Side-chain substitutions in a minibinder against a MazG catalytic core domain

The target is a Pseudomonadota protein containing a putative NTP pyrophosphohydrolase MazG catalytic core domain: MQILKDLPPGTIWPHLLEAIEVNVLSDLRSYAQSKQNDVERGADTPDLAALLVDKYCEGLAVALRIAGIDSSVRQEGDRLCRVIDAKFDEHRQARWAARPCSLNY

The starting design is a 91-residue minibinder: MPLTPEEREQAIYNIGLQQLPKIVFKAARREARKHGVEFDFGDDDHREERRKEREKFGLKKPTPEQREKQLELVRELDEFLKKLREAAEAQ

Here is the predicted structure of the unmutated complex.
Amino acid sequence: MQILKDLPPGTIWPHLLEAIEVNVLSDLRSYAQSKQNDVERGADTPDLAALLVDKYCEGLAVALRIAGIDSSVRQEGDRLCRVIDAKFDEHRQARWAARPCSLNY
Amino acid sequence: MPLTPEEREQAIYNIGLQQLPKIVFKAARREARKHGVEFDFGDDDHREERRKEREKFGLKKPTPEQREKQLELVRELDEFLKKLREAAEAQ
Repeated sequence: MQILKDLPPGTIWPHLLEAIEVNVLSDLRSYAQSKQNDVERGADTPDLAALLVDKYCEGLAVALRIAGIDSSVRQEGDRLCRVIDAKFDEHRQARWAARPCSLNY
Repeated sequence: MPLTPEEREQAIYNIGLQQLPKIVFKAARREARKHGVEFDFGDDDHREERRKEREKFGLKKPTPEQREKQLELVRELDEFLKKLREAAEAQ
């Protein structure tokens, strides 16, 4: 799909491609936050949350590629998955550090 | 979760089919709002809601030229969805 890229100058939405990118990233970030919230309230595991974010991102990225729209959505999805992994791994590590015995054999 | 590779790929295409059109229309609506214009894709079912949004944000109805461009976007999106569906079925 090249129609959006081939629109003549002076179309009603001259910055629509830029607006699509902003809204795709915002949508992905909202989805990732929802999955983090599910983990925090005990509904999901961190591994499942990261998997769901990865697959949601892949769905958006594939559709954008078929449409011929350049996007950083894959890079942002990878970043968000790393954020999820670090957040809940760091929580586990903090519990280790707070144990009464600081050495655990 | 016993999804085959084919079922997994189909689920990925289905995410794109469901979500990207919503995102594109949202982007178009927000862009029109930045220019003080309502996005009117001809849906009579939401006429009252559009009127309330116009009043809330001080939007103008699109001119006939602006509306034609908005309808062109709707038609292009419909054609994109057809192509995406065909790509998903060709798996």

The site is largely helical and hydrophobic. Binder helix 1 runs across target A19, I20, N23, V24 and D27 and the stretch from target K55 to L64, while binder helix 3 meets target L16, A63, I66 and A67. All structures and outcomes here are computational predictions, and real binding may differ. Substitutions are always in the binder, and target residues are labelled as such.

Mutant 1. V24->L makes no appreciable difference in silico. Leucine rests against target I20, as valine does. Binder helix 3 gains contacts with target W13 and A67, but binder L20 loses target A63 and binder A27 loses target A19 and I20. These changes may cancel, and the starting design remains the running best.

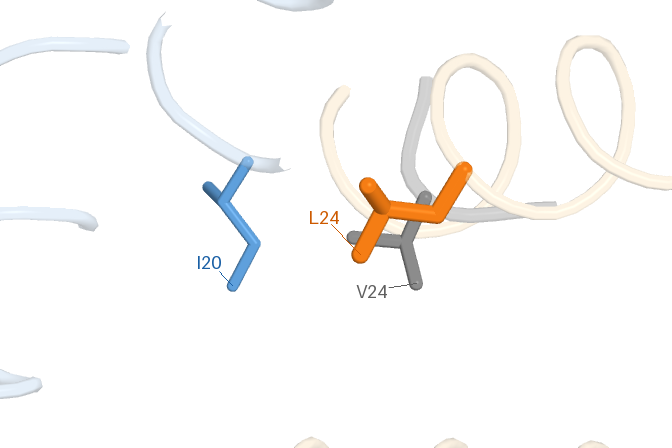
V24->L beside target I20, with the old side chain gray, the new one orange and target residues blue. Each close-up shows one of several predicted models, with close polar atoms joined by dashes; a bond that most other predictions lack is treated as absent in the text.

Mutant 2. R8->D/A27->L is predicted to be tolerated, without advantage. Aspartate replaces a like-charge encounter with target K55 by a salt bridge, and leucine keeps alanine's partners, target A19, I20 and N23. The binder also repositions, which may offset the better charge pairing. Neither substitution is kept.

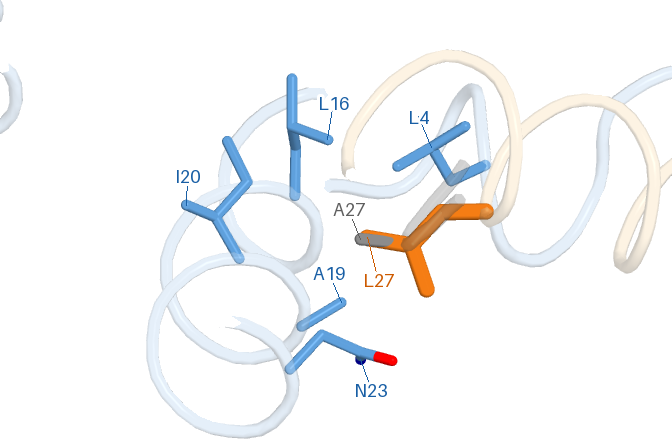
A27->L among target L4, L16, A19, I20 and N23.

Mutant 3. R8->I/I23->P is predicted to be severely damaging and is discarded. No reliable binding arrangement emerges. Removing the arginine should relieve repulsion from target K55, so proline is the likelier cause: it disrupts helical hydrogen bonding and removes an isoleucine lying against target N23, V24 and D27. Neither change is tested alone, however.

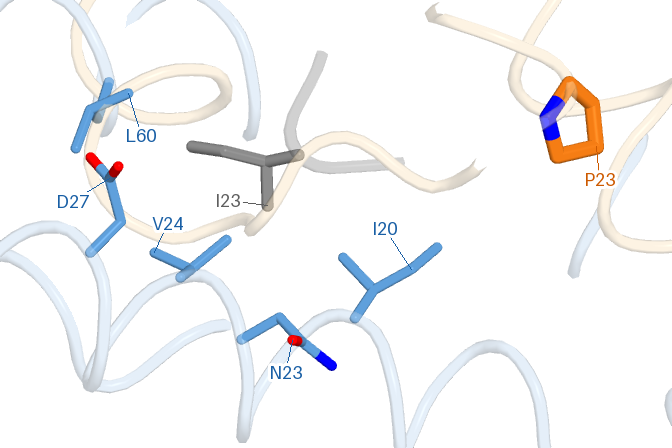
I23->P laid onto the earlier design's pose, with target I20, N23, V24, D27 and L60.

Mutant 4. A28->H/L84->V greatly underperforms in silico and is dropped. Again the binder cannot be placed with confidence. Histidine may crowd the spot where alanine grazes target L16, or the shorter valine may fail to reach leucine's partners, target A63 and I66.

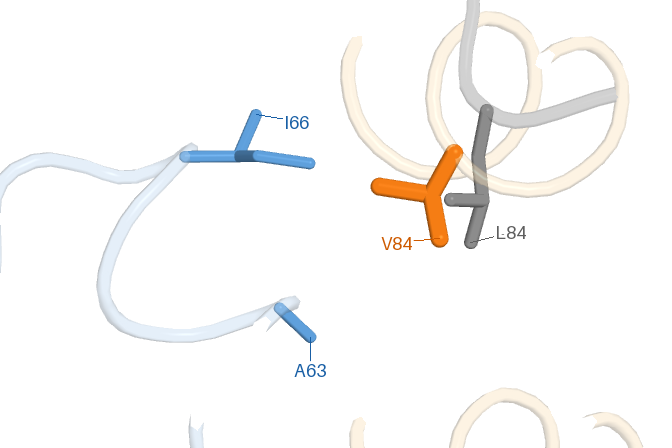
L84->V near target A63 and I66.

Mutant 5. L20->E is predicted to impair binding drastically and is rejected. Leucine nestles against target A63 and L64, whereas the glutamate mutant finds no dependable docking position. The probable reason is the cost of burying a charge against nonpolar side chains.

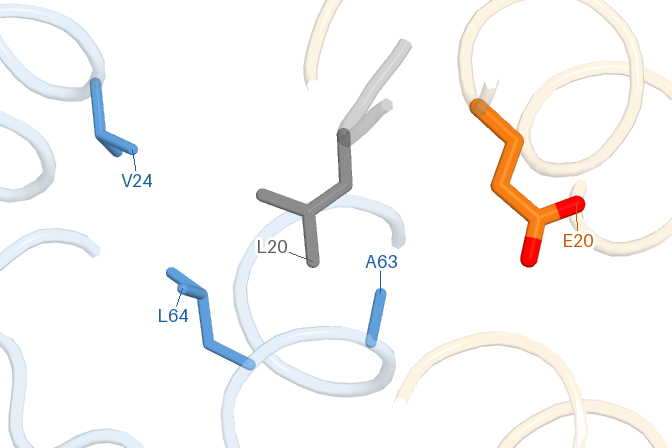
L20->E laid onto the earlier design's pose, with target V24, A63 and L64.

Mutant 6. V24->I/E76->D outperforms the running best in silico and replaces it. Isoleucine retains the contact with target I20, and neither acid at 76 engages the target consistently. Binder L73 gains target W13, but it also does so in mutants 1 and 2 without net benefit. The contacts leave the improvement unexplained.

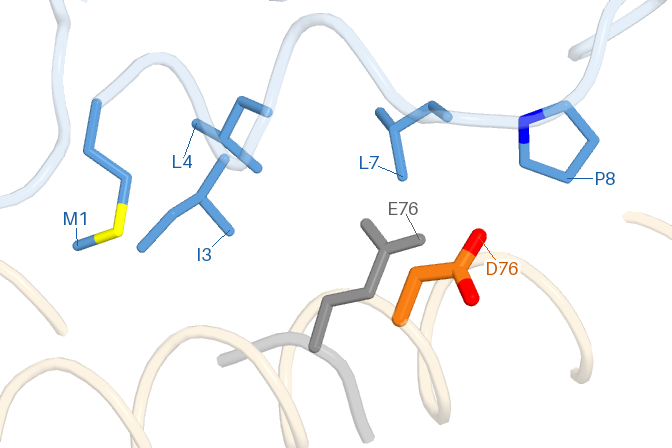
E76->D with target M1, I3, L4, L7 and P8.

Mutant 7. H35->N leaves predicted binding about level and is not kept. Histidine only brushes target I12, and asparagine makes no lasting contact as the binder settles differently. There seems to be little to lose here in this background.

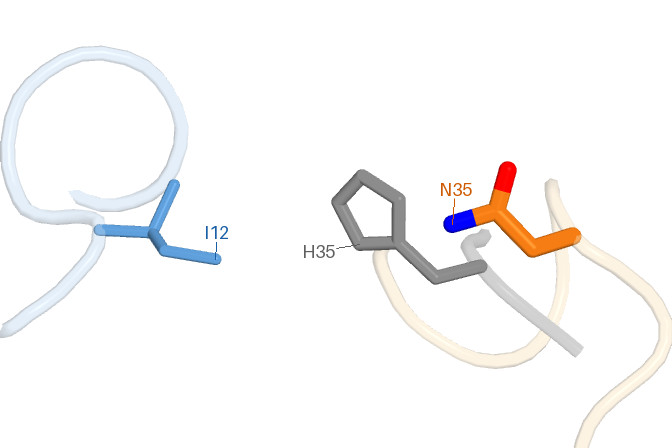
H35->N near target I12.

Mutant 8. With R30->F the modelled interaction gets stronger, giving a new running best. Phenylalanine gives up arginine's hydrogen bond to target N23 and merely skims that residue. The binder moves, however: its R8 reaches target L52, and its E9 reaches target L51 and K55. Contacts with target E58 and G59 and a hydrogen bond to target Y56 are lost. The benefit probably comes from this reseating more than from the ring's own contact.

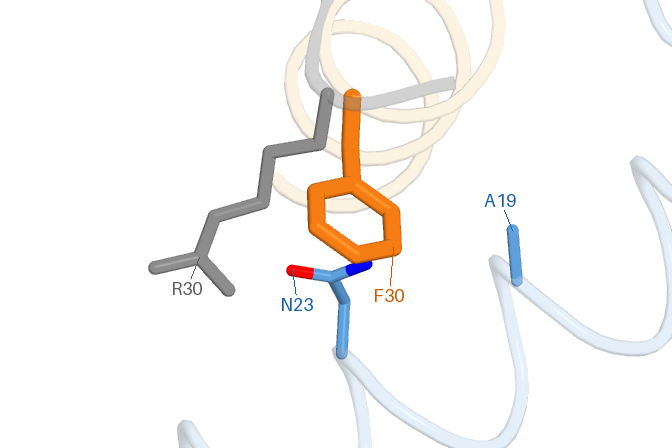
R30->F beside target A19 and N23.

Mutant 9. I12->E is predicted to be neutral and is not adopted. Isoleucine lies against target L52, K55 and Y56. Glutamate loses the lysine contact, keeps the other two and hydrogen bonds to target Y31. Unlike at position 20, the charge finds a polar partner, which may explain the tolerance.

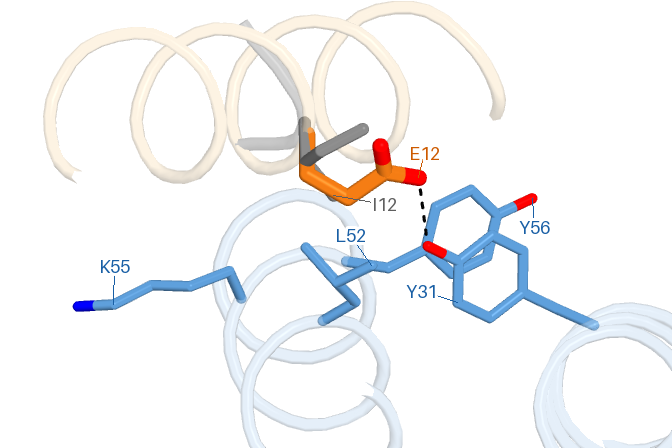
I12->E among target Y31, L52, K55 and Y56.

Mutant 10. H35->N/E72->P underperforms in silico and is set aside. Histidine, which now rests on target P14, and glutamate, which grazes target P8, give way to residues without stable contacts. Binder A87 gains target I66, but binder Q66, Q70 and F80 lose target I12, W13 and M1, respectively. Proline plausibly distorts helix 3, although the asparagine may also cost more than before.

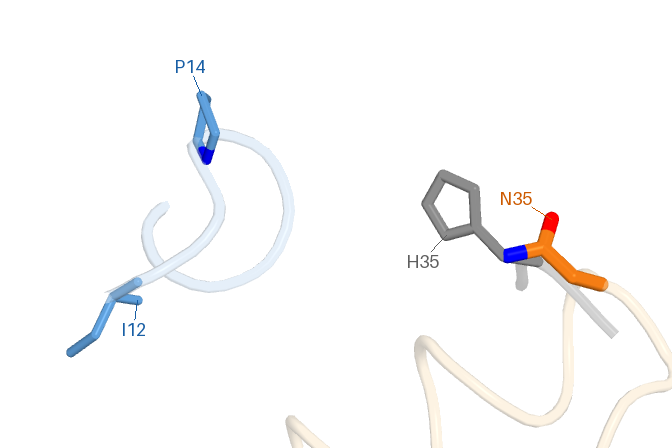
H35->N near target I12 and P14.

Mutant 11. D76->Y/L84->M is predicted to be tolerated but no better, so the running best stands. Aspartate now contacts target I3, and tyrosine does likewise. Methionine preserves leucine's contacts with target A63 and I66, although binder F80 loses the latter. A long hydrophobic side chain appears adequate at 84.

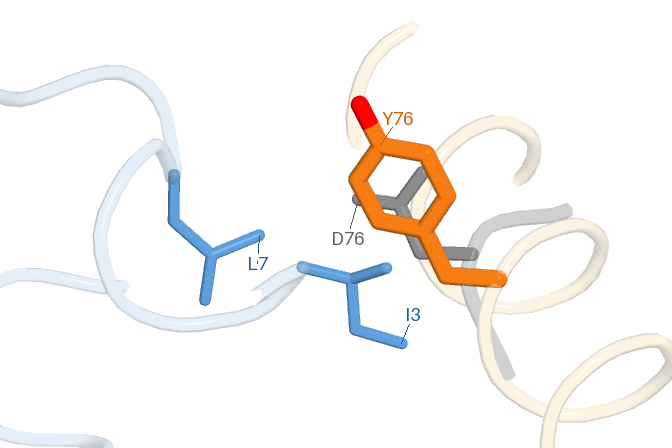
D76->Y beside target I3 and L7.

Mutant 12. L17->H/E31->I makes the modelled interaction much weaker and is rejected. Leucine covers target G59, V62 and A63, a nonpolar patch that the more polar histidine fails to hold. Isoleucine at 31 keeps target H15 and A19 but trades target W13 for L16. Binder Q19 also switches its hydrogen bond from target D27 to Y56. Uncovering the patch is a plausible cause, though either substitution could contribute.

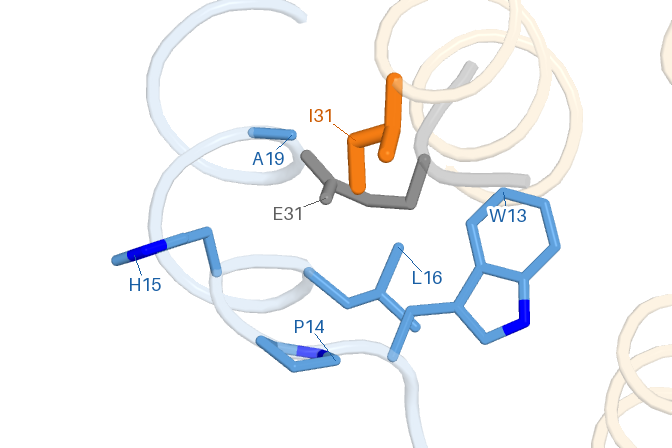
E31->I among target W13, P14, H15, L16 and A19.

Mutant 13. Q19->Y/D76->E falls far below the running best in silico and is discarded. Tyrosine leans against target Y56, sacrificing glutamine's hydrogen bond to target D27. Glutamate leaves target I3 and only brushes target P8 and W13. The binder slides, making some new contacts but losing those that its R8 and E9 acquired in mutant 8. The lost polar pairing and the displacement may both matter.

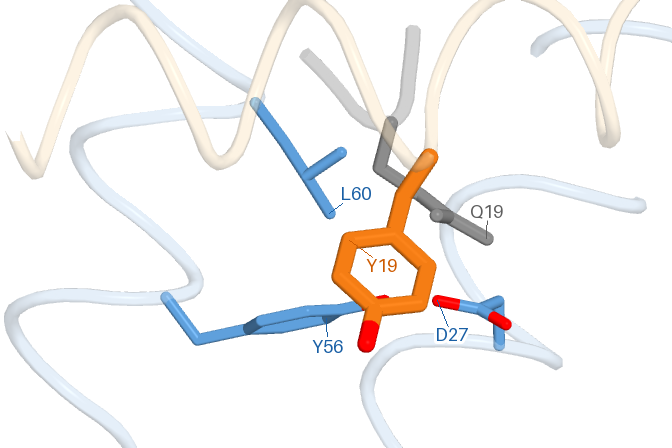
Q19->Y with target D27, Y56 and L60.

Mutant 14. I15->K has little predicted effect on binding and is not carried forward. Both side chains lie against target Y56. Lysine's methylene groups can presumably stand in for isoleucine while its charge stays in solvent.

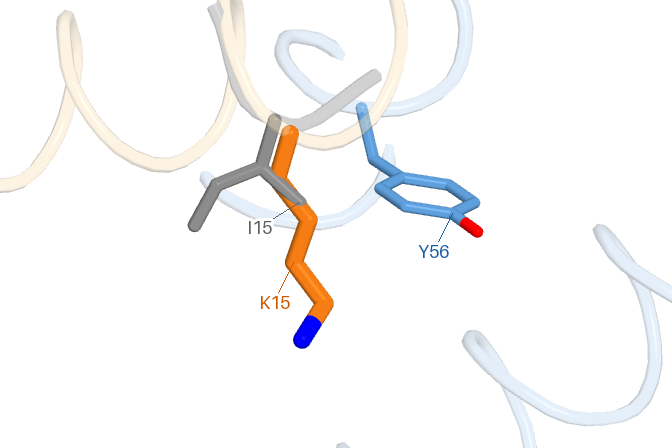
I15->K beside target Y56.

Mutant 15. A11->R/F30->R/H35->N/Q70->A is predicted to improve binding and becomes the running best. The restored R30 hydrogen bonds to target N23. Asparagine keeps histidine's contact with target P14 and adds a hydrogen bond to the backbone of target T11, while binder A32 and V37 gain target I12. Position 11 stays out of regular contact, and alanine at 70 retains only a trace of glutamine's hold on target I12 and W13. The added hydrogen bonds and loop contacts may explain the gain, but no single substitution can be credited.

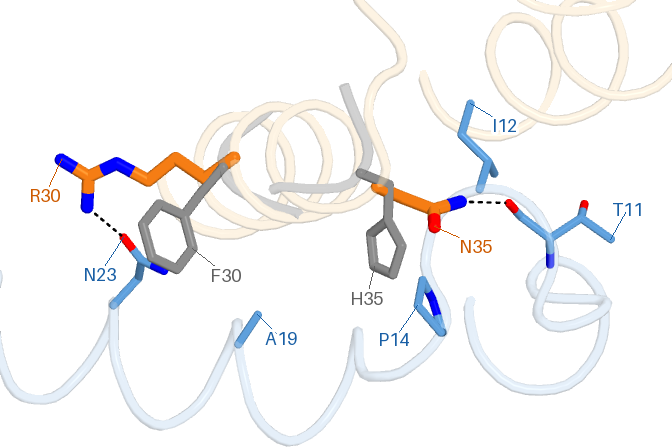
H35->N and F30->R with target T11, I12, P14, A19 and N23.

Mutant 16. K69->M performs on a par with the running best in silico and is not retained. Lysine lies along target W13, whereas methionine makes glancing contacts with target P8, G10, T11 and W13. Binder F80 gains target I3, perhaps compensating.

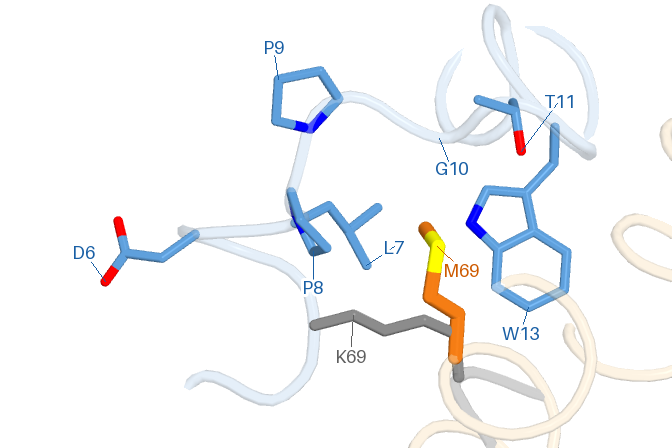
K69->M near target D6, L7, P8, P9, G10, T11 and W13.

The best design overall is mutant 15, which far outperforms the start in silico and has a confidently predicted interface. Position 30 having returned to arginine, its net changes are A11->R/V24->I/H35->N/Q70->A/E76->D.

Final sequence: MPLTPEEREQRIYNIGLQQLPKIIFKAARREARKNGVEFDFGDDDHREERRKEREKFGLKKPTPEQREKALELVRDLDEFLKKLREAAEAQ

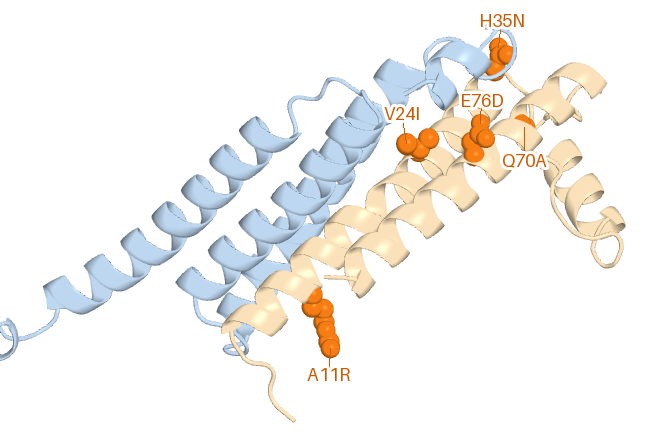
The final complex, with the target pale blue, the binder pale orange and side chains that differ from the start as orange spheres.

For this target, the predictions favor a hydrophobic core along helix 1. Binder L17 and L20 cover target G59, V62, A63 and L64, while binder I23, I24 and A27 meet the helix spanning target A19 to D27. Leucine at 20 has the most direct support. On helix 3, binder L73 meets target I3 and W13, and binder F80 meets target I66 and A67.

Around this core, the predictions favor polar side chains with partners: binder Q19 with target D27, binder R30 with target N23, and binder E31 and N35 with the backbone of target H15 and T11. Small residues at 28 and 32 fit against target W13 and I12. Positions 30 and 35 depend on context, while 12 and 15 accept a charge without gain.

The predictions argue against a charge at 20 and, less certainly because the changes come in pairs, against helical prolines, histidine at 17 or 28, tyrosine at 19, isoleucine at 31 and valine at 84.